Minibinder variants against the tail tube protein gp19

A phenylalanine on a β-strand, with a tyrosine nearby, marks the site studied here on the T4-like virus tail tube protein gp19 from Calidithermus. A 78-residue minibinder faces it with helices 1 and 3.

Target sequence: MSAIPVNAAFFSVEFGDKLKGVFREMSGLGSENEVTQQRATNAKGEVIWFQIPGNLKWNPVTLKQGITTDASSLSLWNWRKEIEEGKYEAAKTNGSIVMYNQAGEEVARWNFEGAWPSKISGPAPNANSNEVAIEELTLVYDKYIRVK

Starting binder: SEAYRRLMKEFEEMNEFFEALMRKLRARGGEEAYRRLEAEMRRVKVRIERGEPEAMKDVNRLILEALDAIEEAERANQ

Co-folded model of the target and the binder:
Amino acid sequence: MSAIPVNAAFFSVEFGDKLKGVFREMSGLGSENEVTQQRATNAKGEVIWFQIPGNLKWNPVTLKQGITTDASSLSLWNWRKEIEEGKYEAAKTNGSIVMYNQAGEEVARWNFEGAWPSKISGPAPNANSNEVAIEELTLVYDKYIRVK
Amino acid sequence: SEAYRRLMKEFEEMNEFFEALMRKLRARGGEEAYRRLEAEMRRVKVRIERGEPEAMKDVNRLILEALDAIEEAERANQ
Repeated sequence: MSAIPVNAAFFSVEFGDKLKGVFREMSGLGSENEVTQQRATNAKGEVIWFQIPGNLKWNPVTLKQGITTDASSLSLWNWRKEIEEGKYEAAKTNGSIVMYNQAGEEVARWNFEGAWPSKISGPAPNANSNEVAIEELTLVYDKYIRVK
Repeated sequence: SEAYRRLMKEFEEMNEFFEALMRKLRARGGEEAYRRLEAEMRRVKVRIERGEPEAMKDVNRLILEALDAIEEAERANQ
């Protein structure tokens, strides 16, 4: 088989007026439940273990190799500043991430509620640039719905 | 040069995605946006081929604008 890249992907990201950009990598997204084991004894006196669902948690999503505009980059860093100042409820923003393949086809879409940036790494915005590279952005959120 | 080869590879990947978005935009009836974005990208391509890495910021801007135009065209078709 020829060396055709199978997993070339582009992730468009939009969270209100806080962030609009395109990222090349996404990881960590998901949900899981804590599991509590409960011990019981059956009628034969044998120990049985039951798996009981605990707290639902939503894993942070990590986006890498992102590019946005100067305006959106400033908004993103201000969004992070709100969190650093402890303004958590005001910082929560709804938004979407859409995954595209190389042919421009939408292959997945996630709608997020209550998102905020827990980590941003990359160069600070430059006043003489319309583009800012973002090495890594980690978003936490209250929930998501995969709609495609 | 190595820097030029990296620039051209990056441009080729982003441009392939842009071209795919442009086909979608046209299929959605976004003809005015299509013509504008196509003309802008032609000018940016010249700068990239000259080895001007700053032009990549315009490639990225045009990709974001194409995505916006597709969304707008899809709303107009509903």

All structures are computed models, and every effect on binding is an estimate that no experiment has tested. Each variant is built from and compared with the parent sequence, the best design so far, which changes only where noted.

1. The swap is Phe17 to Asn in binder helix 1, where the ring rests on target Phe10, Tyr100 and Gly104. It probably impairs modeled binding. Asn17 keeps only target Phe10, the binder shifts, and its contacts with target Gln102 lapse. A small polar amide seems a poor cover for this aromatic patch.

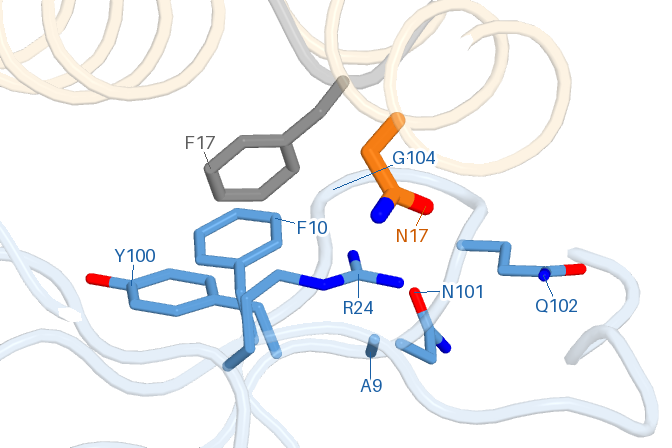
Phe17 to Asn, with the old side chain gray, the new one orange, and target residues including Phe10, Tyr100 and Gly104 blue. Each close-up shows one of several predicted models, with close polar atoms joined by dashes; only those that persist from model to model count as bonds in the text.

2. This variant takes Glu16 to Gln and Ala20 to Thr in helix 1, where they touch target Gln102 and Ala103, respectively. Under these swaps, the interface is predicted to become weaker. Both contacts persist and Thr20 adds target Gly104, but binder Glu13 loses its backbone hydrogen bond with target Gln102. Branched threonine may disturb the fit against this loop, though neither swap is tested alone.

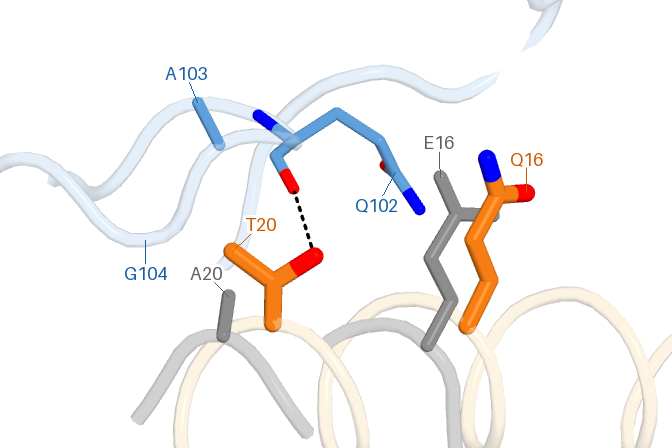
Glu16 to Gln and Ala20 to Thr beside target Gln102, Ala103 and Gly104.

3. In helix 3, Lys57 to Ala and Leu67 to Gln replace residues that lie against target Glu131 and Tyr100, respectively. The variant's predicted engagement with the target likely fades sharply. No reliable placement of the binder emerges, so new contacts cannot be read. Putting a polar group against the tyrosine is one plausible cause.

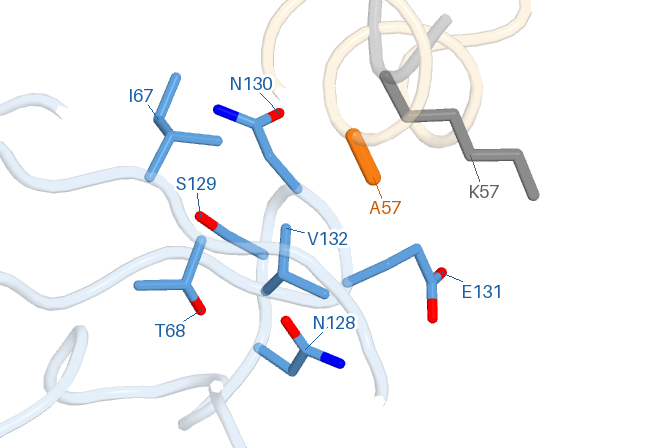
Lys57 to Ala near target Asn130, Glu131 and Val132.

4. Lys24 to Gln changes a helix 1 residue that only grazes target Tyr100, Gly104 and Glu106. If this swap is introduced, binding is expected to improve. Gln24 hydrogen-bonds to the backbone of target Ala103 and rests on Gly104 and Glu105. This hold on the loop apparently outweighs lost contacts with target Gln102. The variant becomes the parent sequence.

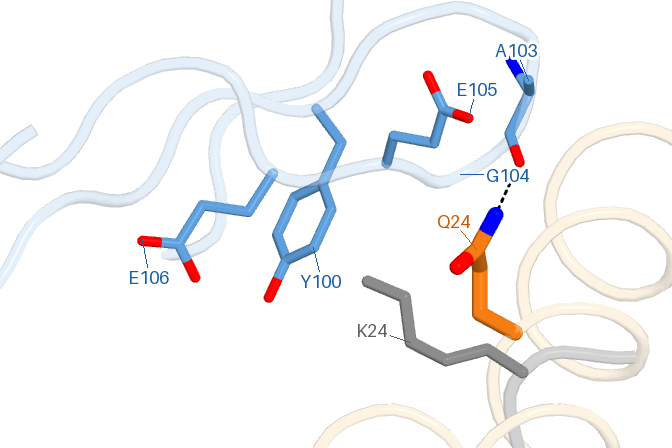
Lys24 to Gln with target Tyr100 and Ala103 through Glu106.

5. Phe17 to Leu comes with Gln24 to Asn. The ring covers target Phe10 and Tyr100, while the glutamine bonds to the backbone of target Ala103. The pair probably impairs modeled binding severely. The binder shifts, Leu17 moves onto target Val22, Asn24 finds no lasting partner, and binder Glu13 loses its salt bridge to target Arg24. Shortening both side chains at once may unseat helix 1.

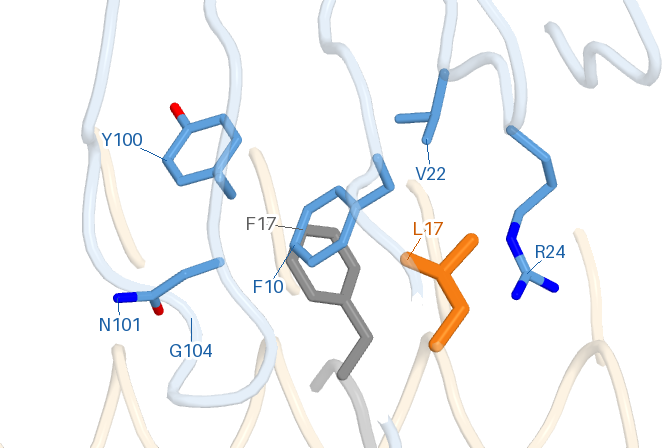
Phe17 to Leu among target Phe10, Val22, Arg24 and Tyr100.

6. Lys57 to Leu replaces a binder residue that touches target Asn130 and forms a salt bridge with target Asp70. Under this swap, the computed interface becomes weaker. Leu57 meets only target Glu131, and the salt bridge from binder Glu71 to target Arg109 also goes. Here leucine seems to give up a charge pair without finding a nonpolar seat.

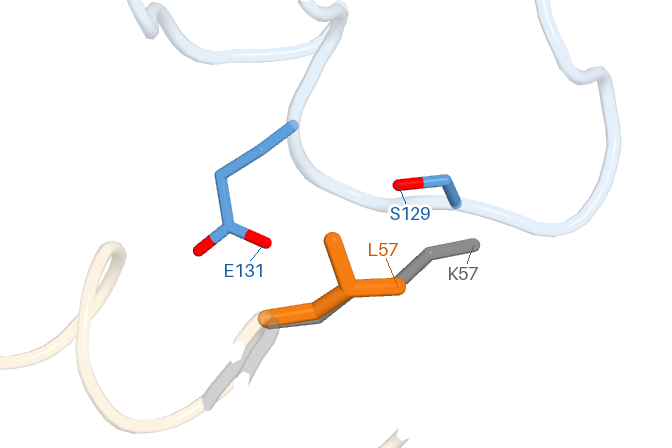
Lys57 to Leu near target Ser129 and Glu131, with the old binder overlaid on the new pose.

7. Leu67 to Gly removes the binder side chain lying against target Tyr100. The variant's predicted engagement likely fades a great deal. Gly67 makes no stable contact, although binder Leu21 now reaches the tyrosine. The cost plausibly combines lost nonpolar cover with glycine's tendency to loosen a helix.

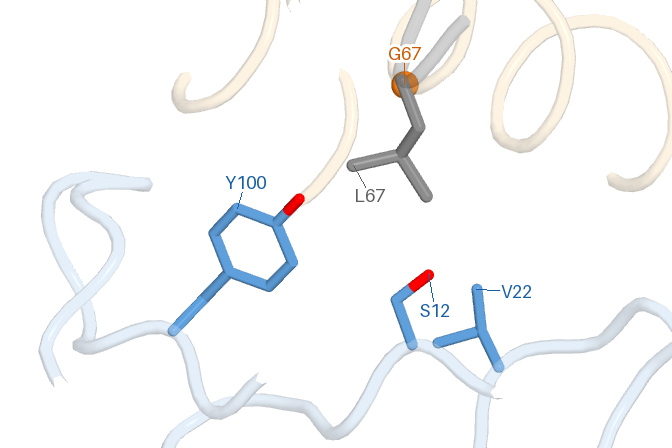
Leu67 to Gly opposite target Ser12, Val22 and Tyr100.

8. The swaps are Met14 to Tyr in helix 1 and Leu67 to Ile in helix 3. The methionine touches target Phe10 and Ile67, and the leucine target Tyr100. If both are introduced, binding is predicted to improve. Each keeps its partners, while binder Leu21 gains target Tyr100 and binder Leu64 gains target Val22. Stiffer side chains may fit this nonpolar surface more snugly, but the credit cannot be divided. Both enter the parent sequence.

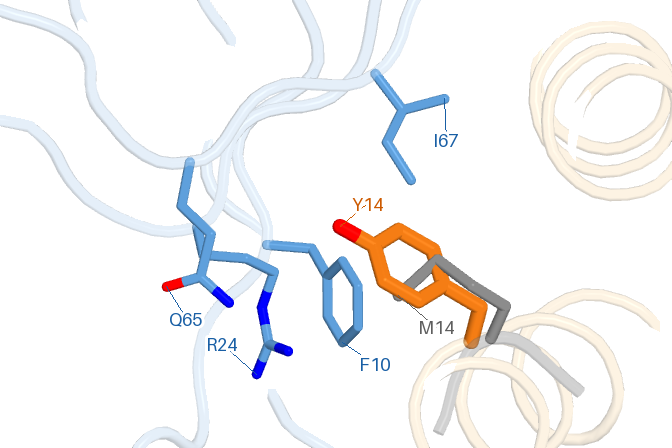
Met14 to Tyr with target Phe10, Arg24, Gln65 and Ile67.

9. Ala20 to Leu enlarges the binder residue facing target Ala103. It probably impairs modeled binding by a large margin. Leu20 reaches target Gln102 as well as Ala103, but binder Leu21 leaves target Gly104, and binder Glu71 nears the like charge of target Glu106. Nonpolar bulk may wedge the helix away from the loop.

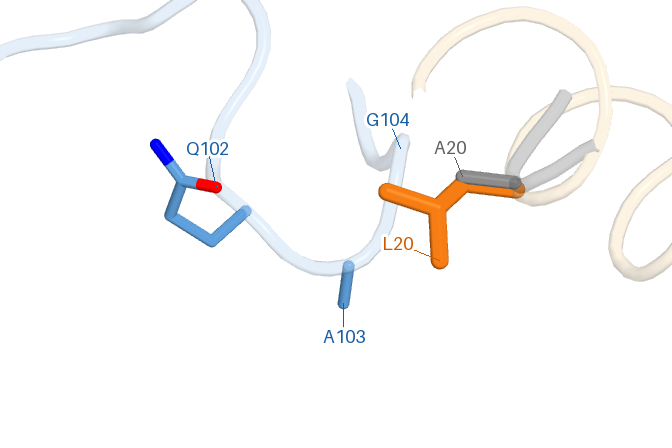
Ala20 to Leu beside target Gln102, Ala103 and Gly104.

10. This variant combines Leu21 to Ala, Met56 to Tyr and Lys57 to Met. Leu21 touches target Tyr100 and Gly104, Met56 in helix 3 has no regular partner, and Lys57 meets target Asp70 and Asn130. Under these swaps, the interface is expected to become much weaker. The model settles on no trustworthy arrangement. Losing nonpolar cover and a salt bridge together could explain this, but no single swap can be blamed.

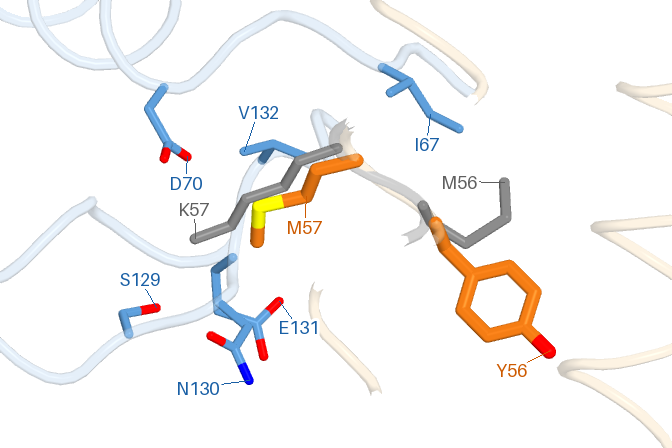
Met56 to Tyr and Lys57 to Met, overlaid on the parent's pose near target Ile67, Asp70 and Asn130.

11. Phe17 to Ala removes the binder ring from target Phe10 and Tyr100. The variant's computed engagement likely fades steeply. The binder adopts a different placement, with Ala17 against target Thr69. A methyl group is presumably too small to locate helix 1 on the aromatic patch.

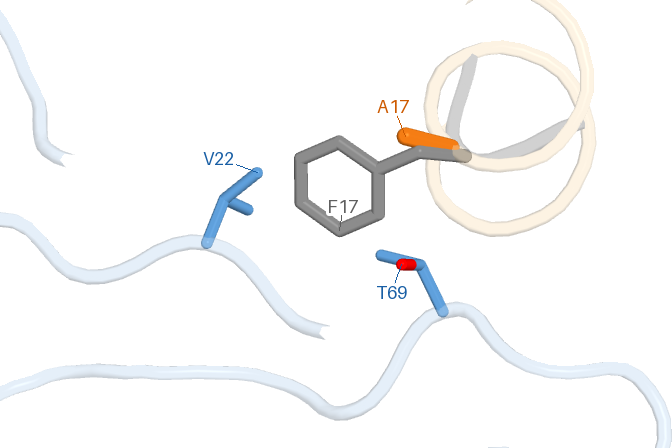
Phe17 to Ala near target Val22 and Thr69, with the old binder overlaid on the new pose.

12. Asn60 to Leu alters a helix 3 residue resting on target Ile67. If it is introduced, binding is predicted to weaken. Leu60 spreads over target Val22, Ile67, Thr68 and Thr69, but binder Leu64 loses target Gly21 and Val22, and binder Lys57 loses target Asn130. Leucine appears to win its contacts by displacing its neighbors.

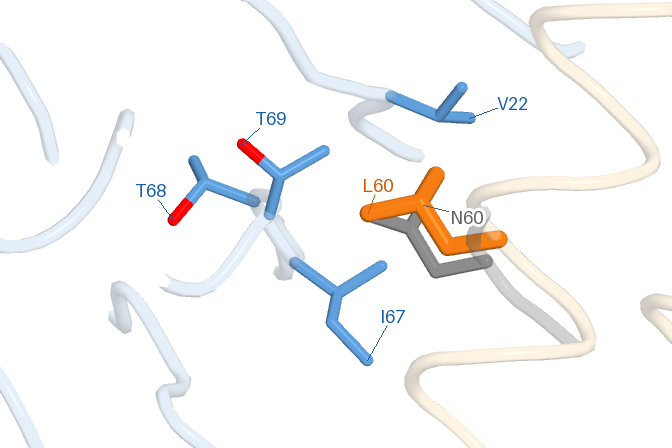
Asn60 to Leu with target Val22, Ile67, Thr68 and Thr69.

13. Lys57 to Leu is paired with Asn60 to Ala. The lysine meets target Asp70 and Asn130, and the asparagine target Ile67. Together they probably improve modeled binding. Leu57 lies on target Asp70 and Val132, and Ala60 on target Ile67 and Thr68. Binder Arg6 gains a salt bridge to target Glu131, while binder Asp68 loses one to target Lys20. Since Leu57 alone is unfavorable, the smaller residue at 60 may let helix 3 settle and seat the leucine. Both swaps join the parent sequence.

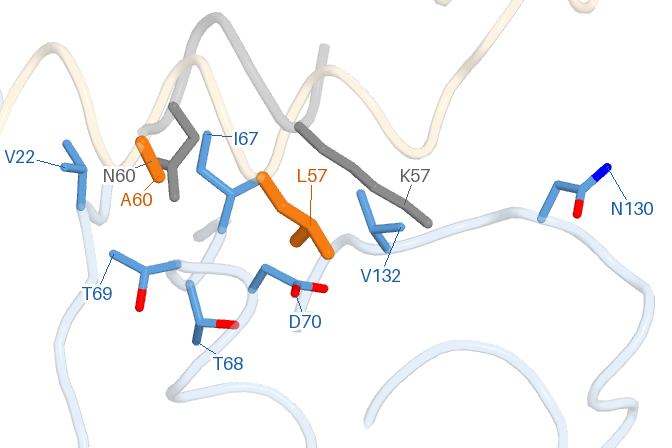
Lys57 to Leu and Asn60 to Ala near target Ile67, Thr68, Asp70 and Val132.

14. The swaps are Ala20 to Asn, Gln24 to Lys and Ala60 to Val. Ala20 touches target Ala103, Gln24 bonds to that residue's backbone, and Ala60 meets target Ile67 and Thr68. Under all three, the interface is predicted to become stronger. Asn20 and Lys24 hydrogen-bond to the target backbone at Gln102 and Gly104, respectively, and Val60 covers target Gly21, Val22 and Ile67. Polar groups along the loop and compact nonpolar filling on the strands may both contribute. This is the new parent sequence.

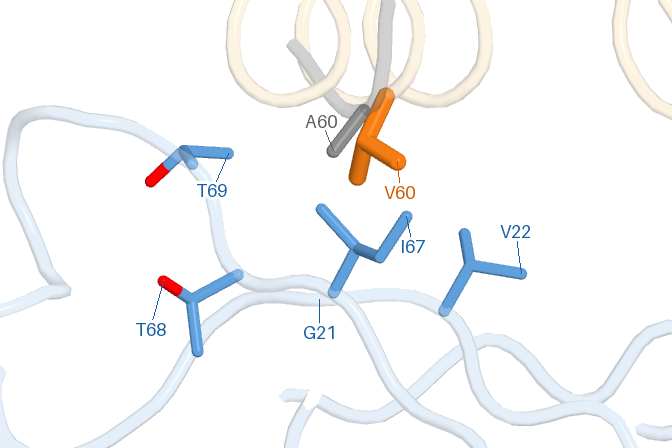
Ala60 to Val over target Gly21, Val22 and Ile67.

15. Helix 3 receives Leu57 to Lys, Val60 to Asn and Leu64 to Ile. Leu57 touches target Ile67, Thr69, Asp70 and Val132, while Val60 and Leu64 share target Gly21 and Val22. The variant's predicted engagement likely fades markedly. Lys57 hardly reaches the target, Asn60 keeps only target Ile67, and Ile64 lacks the leucine's contact with target Ser12. Thinner nonpolar packing is the probable cause, despite a restored salt bridge from binder Asp68 to target Lys20.

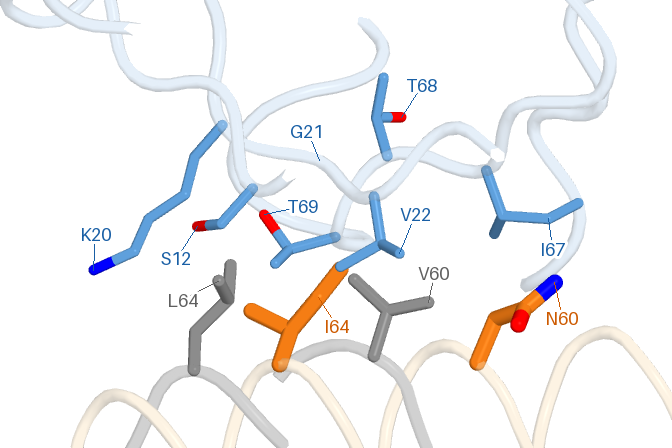
Val60 to Asn and Leu64 to Ile with target Ser12, Lys20, Gly21, Val22 and Ile67.

16. Glu16 to Lys reverses the charge of a binder residue that just brushes target Gln102. If it is introduced, binding is expected to stay about the same. Lys16 makes the same glancing contact, suggesting that charge matters little at this edge. The parent sequence keeps Glu16.

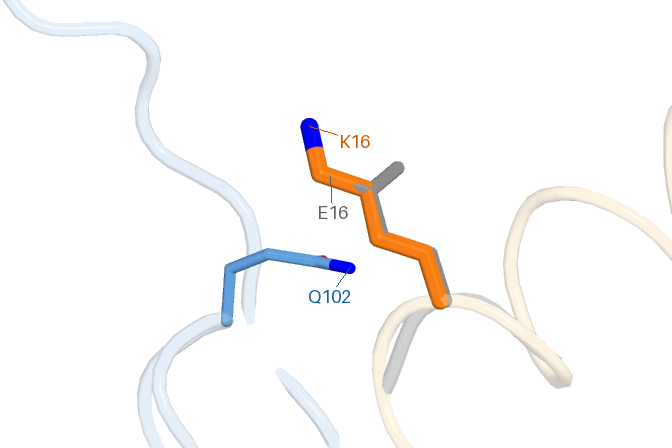
Glu16 to Lys beside target Gln102.

17. Tyr14 to Phe accompanies Phe17 to Asn. Tyr14 lies on target Phe10, Val22 and Arg24, and Phe17 on target Phe10, Tyr100, Gln102 and Gly104. The pair probably impairs modeled binding greatly. Phe14 trades target Phe10 for Ile67. Asn17 keeps target Phe10 and hydrogen-bonds to target Arg24, which loses its salt bridge with binder Glu13. Variant 1 points to Asn17 as part of the cause, though the missing hydroxyl at 14 may also matter.

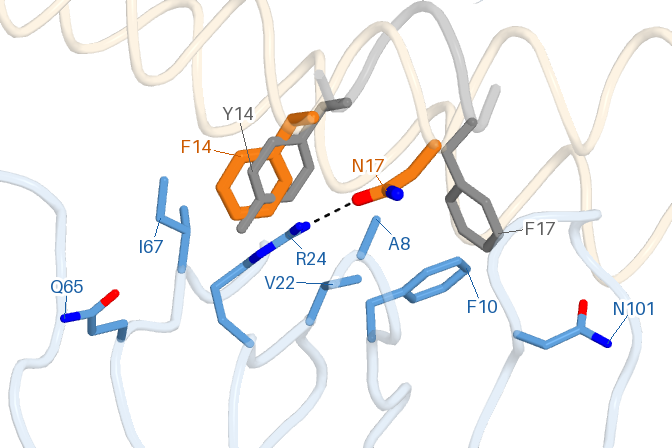
Tyr14 to Phe and Phe17 to Asn among target Phe10, Val22, Arg24 and Ile67.

18. This variant carries Arg6 to Ala, Phe17 to Tyr and Glu54 to Tyr. Arg6 now has no persistent contact, Phe17 spans the target's aromatic patch and adjoining loop, and Glu54 skims target Val132. Under these swaps, the computed interface becomes weaker. Ala6 stays free and Tyr54 rests on target Val132. Tyr17 keeps target Phe10 but leaves Tyr100 and hydrogen-bonds to target Arg24, while binder Asn20 and Lys24 lose loop contacts. The hydroxyl may redirect the ring, although its effect is not isolated.

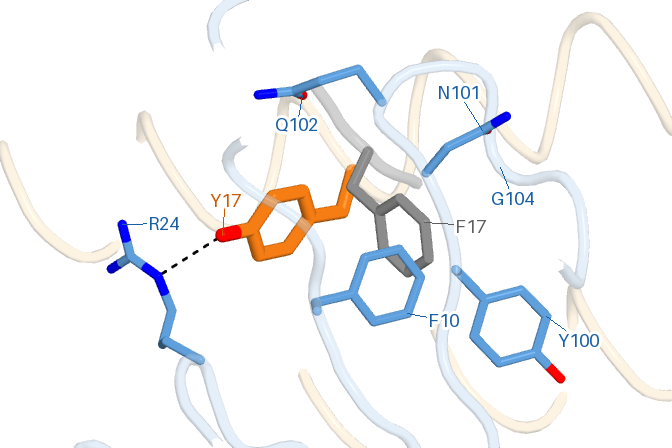
Phe17 to Tyr with target Phe10, Arg24, Tyr100 and Gln102.

19. The swaps are Glu13 to Asp, Phe17 to Leu and Leu57 to Val. Glu13 pairs with target Arg24, Phe17 covers target Phe10, Tyr100 and the loop, and Leu57 touches target Ile67, Thr69, Asp70 and Val132. The variant's predicted engagement likely remains steady. Leu17 keeps only target Phe10 and Val57 loses target Ile67, but Asp13 retains the salt bridge and adds a backbone hydrogen bond with target Gln102. That gain may offset the reduced packing. The parent sequence is unchanged.

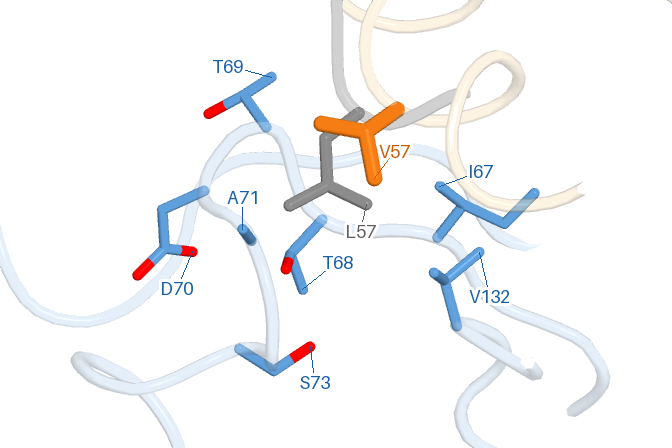
Leu57 to Val near target Ile67, Thr69, Asp70 and Val132.

The best design overall is variant 14, with a confidently modeled interface and predicted binding far better than at the start. Its net swaps are Met14 to Tyr, Ala20 to Asn, Lys57 to Leu, Asn60 to Val and Leu67 to Ile.

Final binder: SEAYRRLMKEFEEYNEFFENLMRKLRARGGEEAYRRLEAEMRRVKVRIERGEPEAMLDVVRLILEAIDAIEEAERANQ

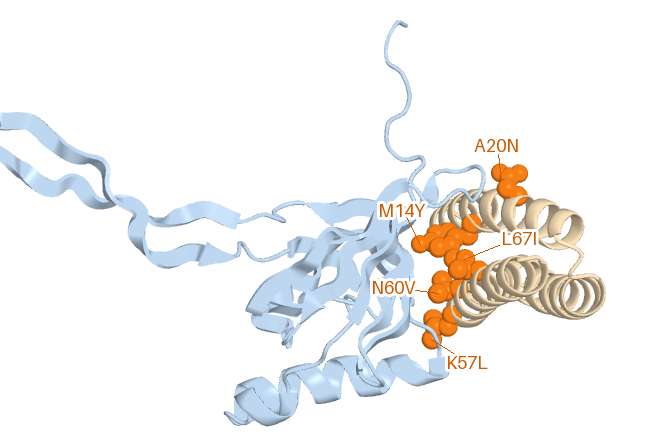
The final complex, with the target pale blue, the binder pale orange, and side chains that differ from the start as orange spheres.

On helix 1, the predictions favor large, mostly nonpolar side chains over target Phe10 and Tyr100, supplied by binder Tyr14 and Phe17. Leucine at 17 is tolerated in only one of the two combinations tried. Beside them, the favored designs keep an acid at binder position 13 for target Arg24 and place hydrogen-bond donors at 20 and 24 along the target backbone from Gln102 to Gly104.

On helix 3, the predictions favor a nonpolar ridge: Leu57 toward target Val132, a compact valine or alanine at 60 against target Ile67, Leu64 over target Gly21 and Val22, and isoleucine or leucine at 67 against target Tyr100. Binder positions 57 and 60 are best chosen together. The predictions disfavor alanine or asparagine at 17, glycine at 67, and leucine at 20 or 60, where added contacts come with losses at neighboring positions.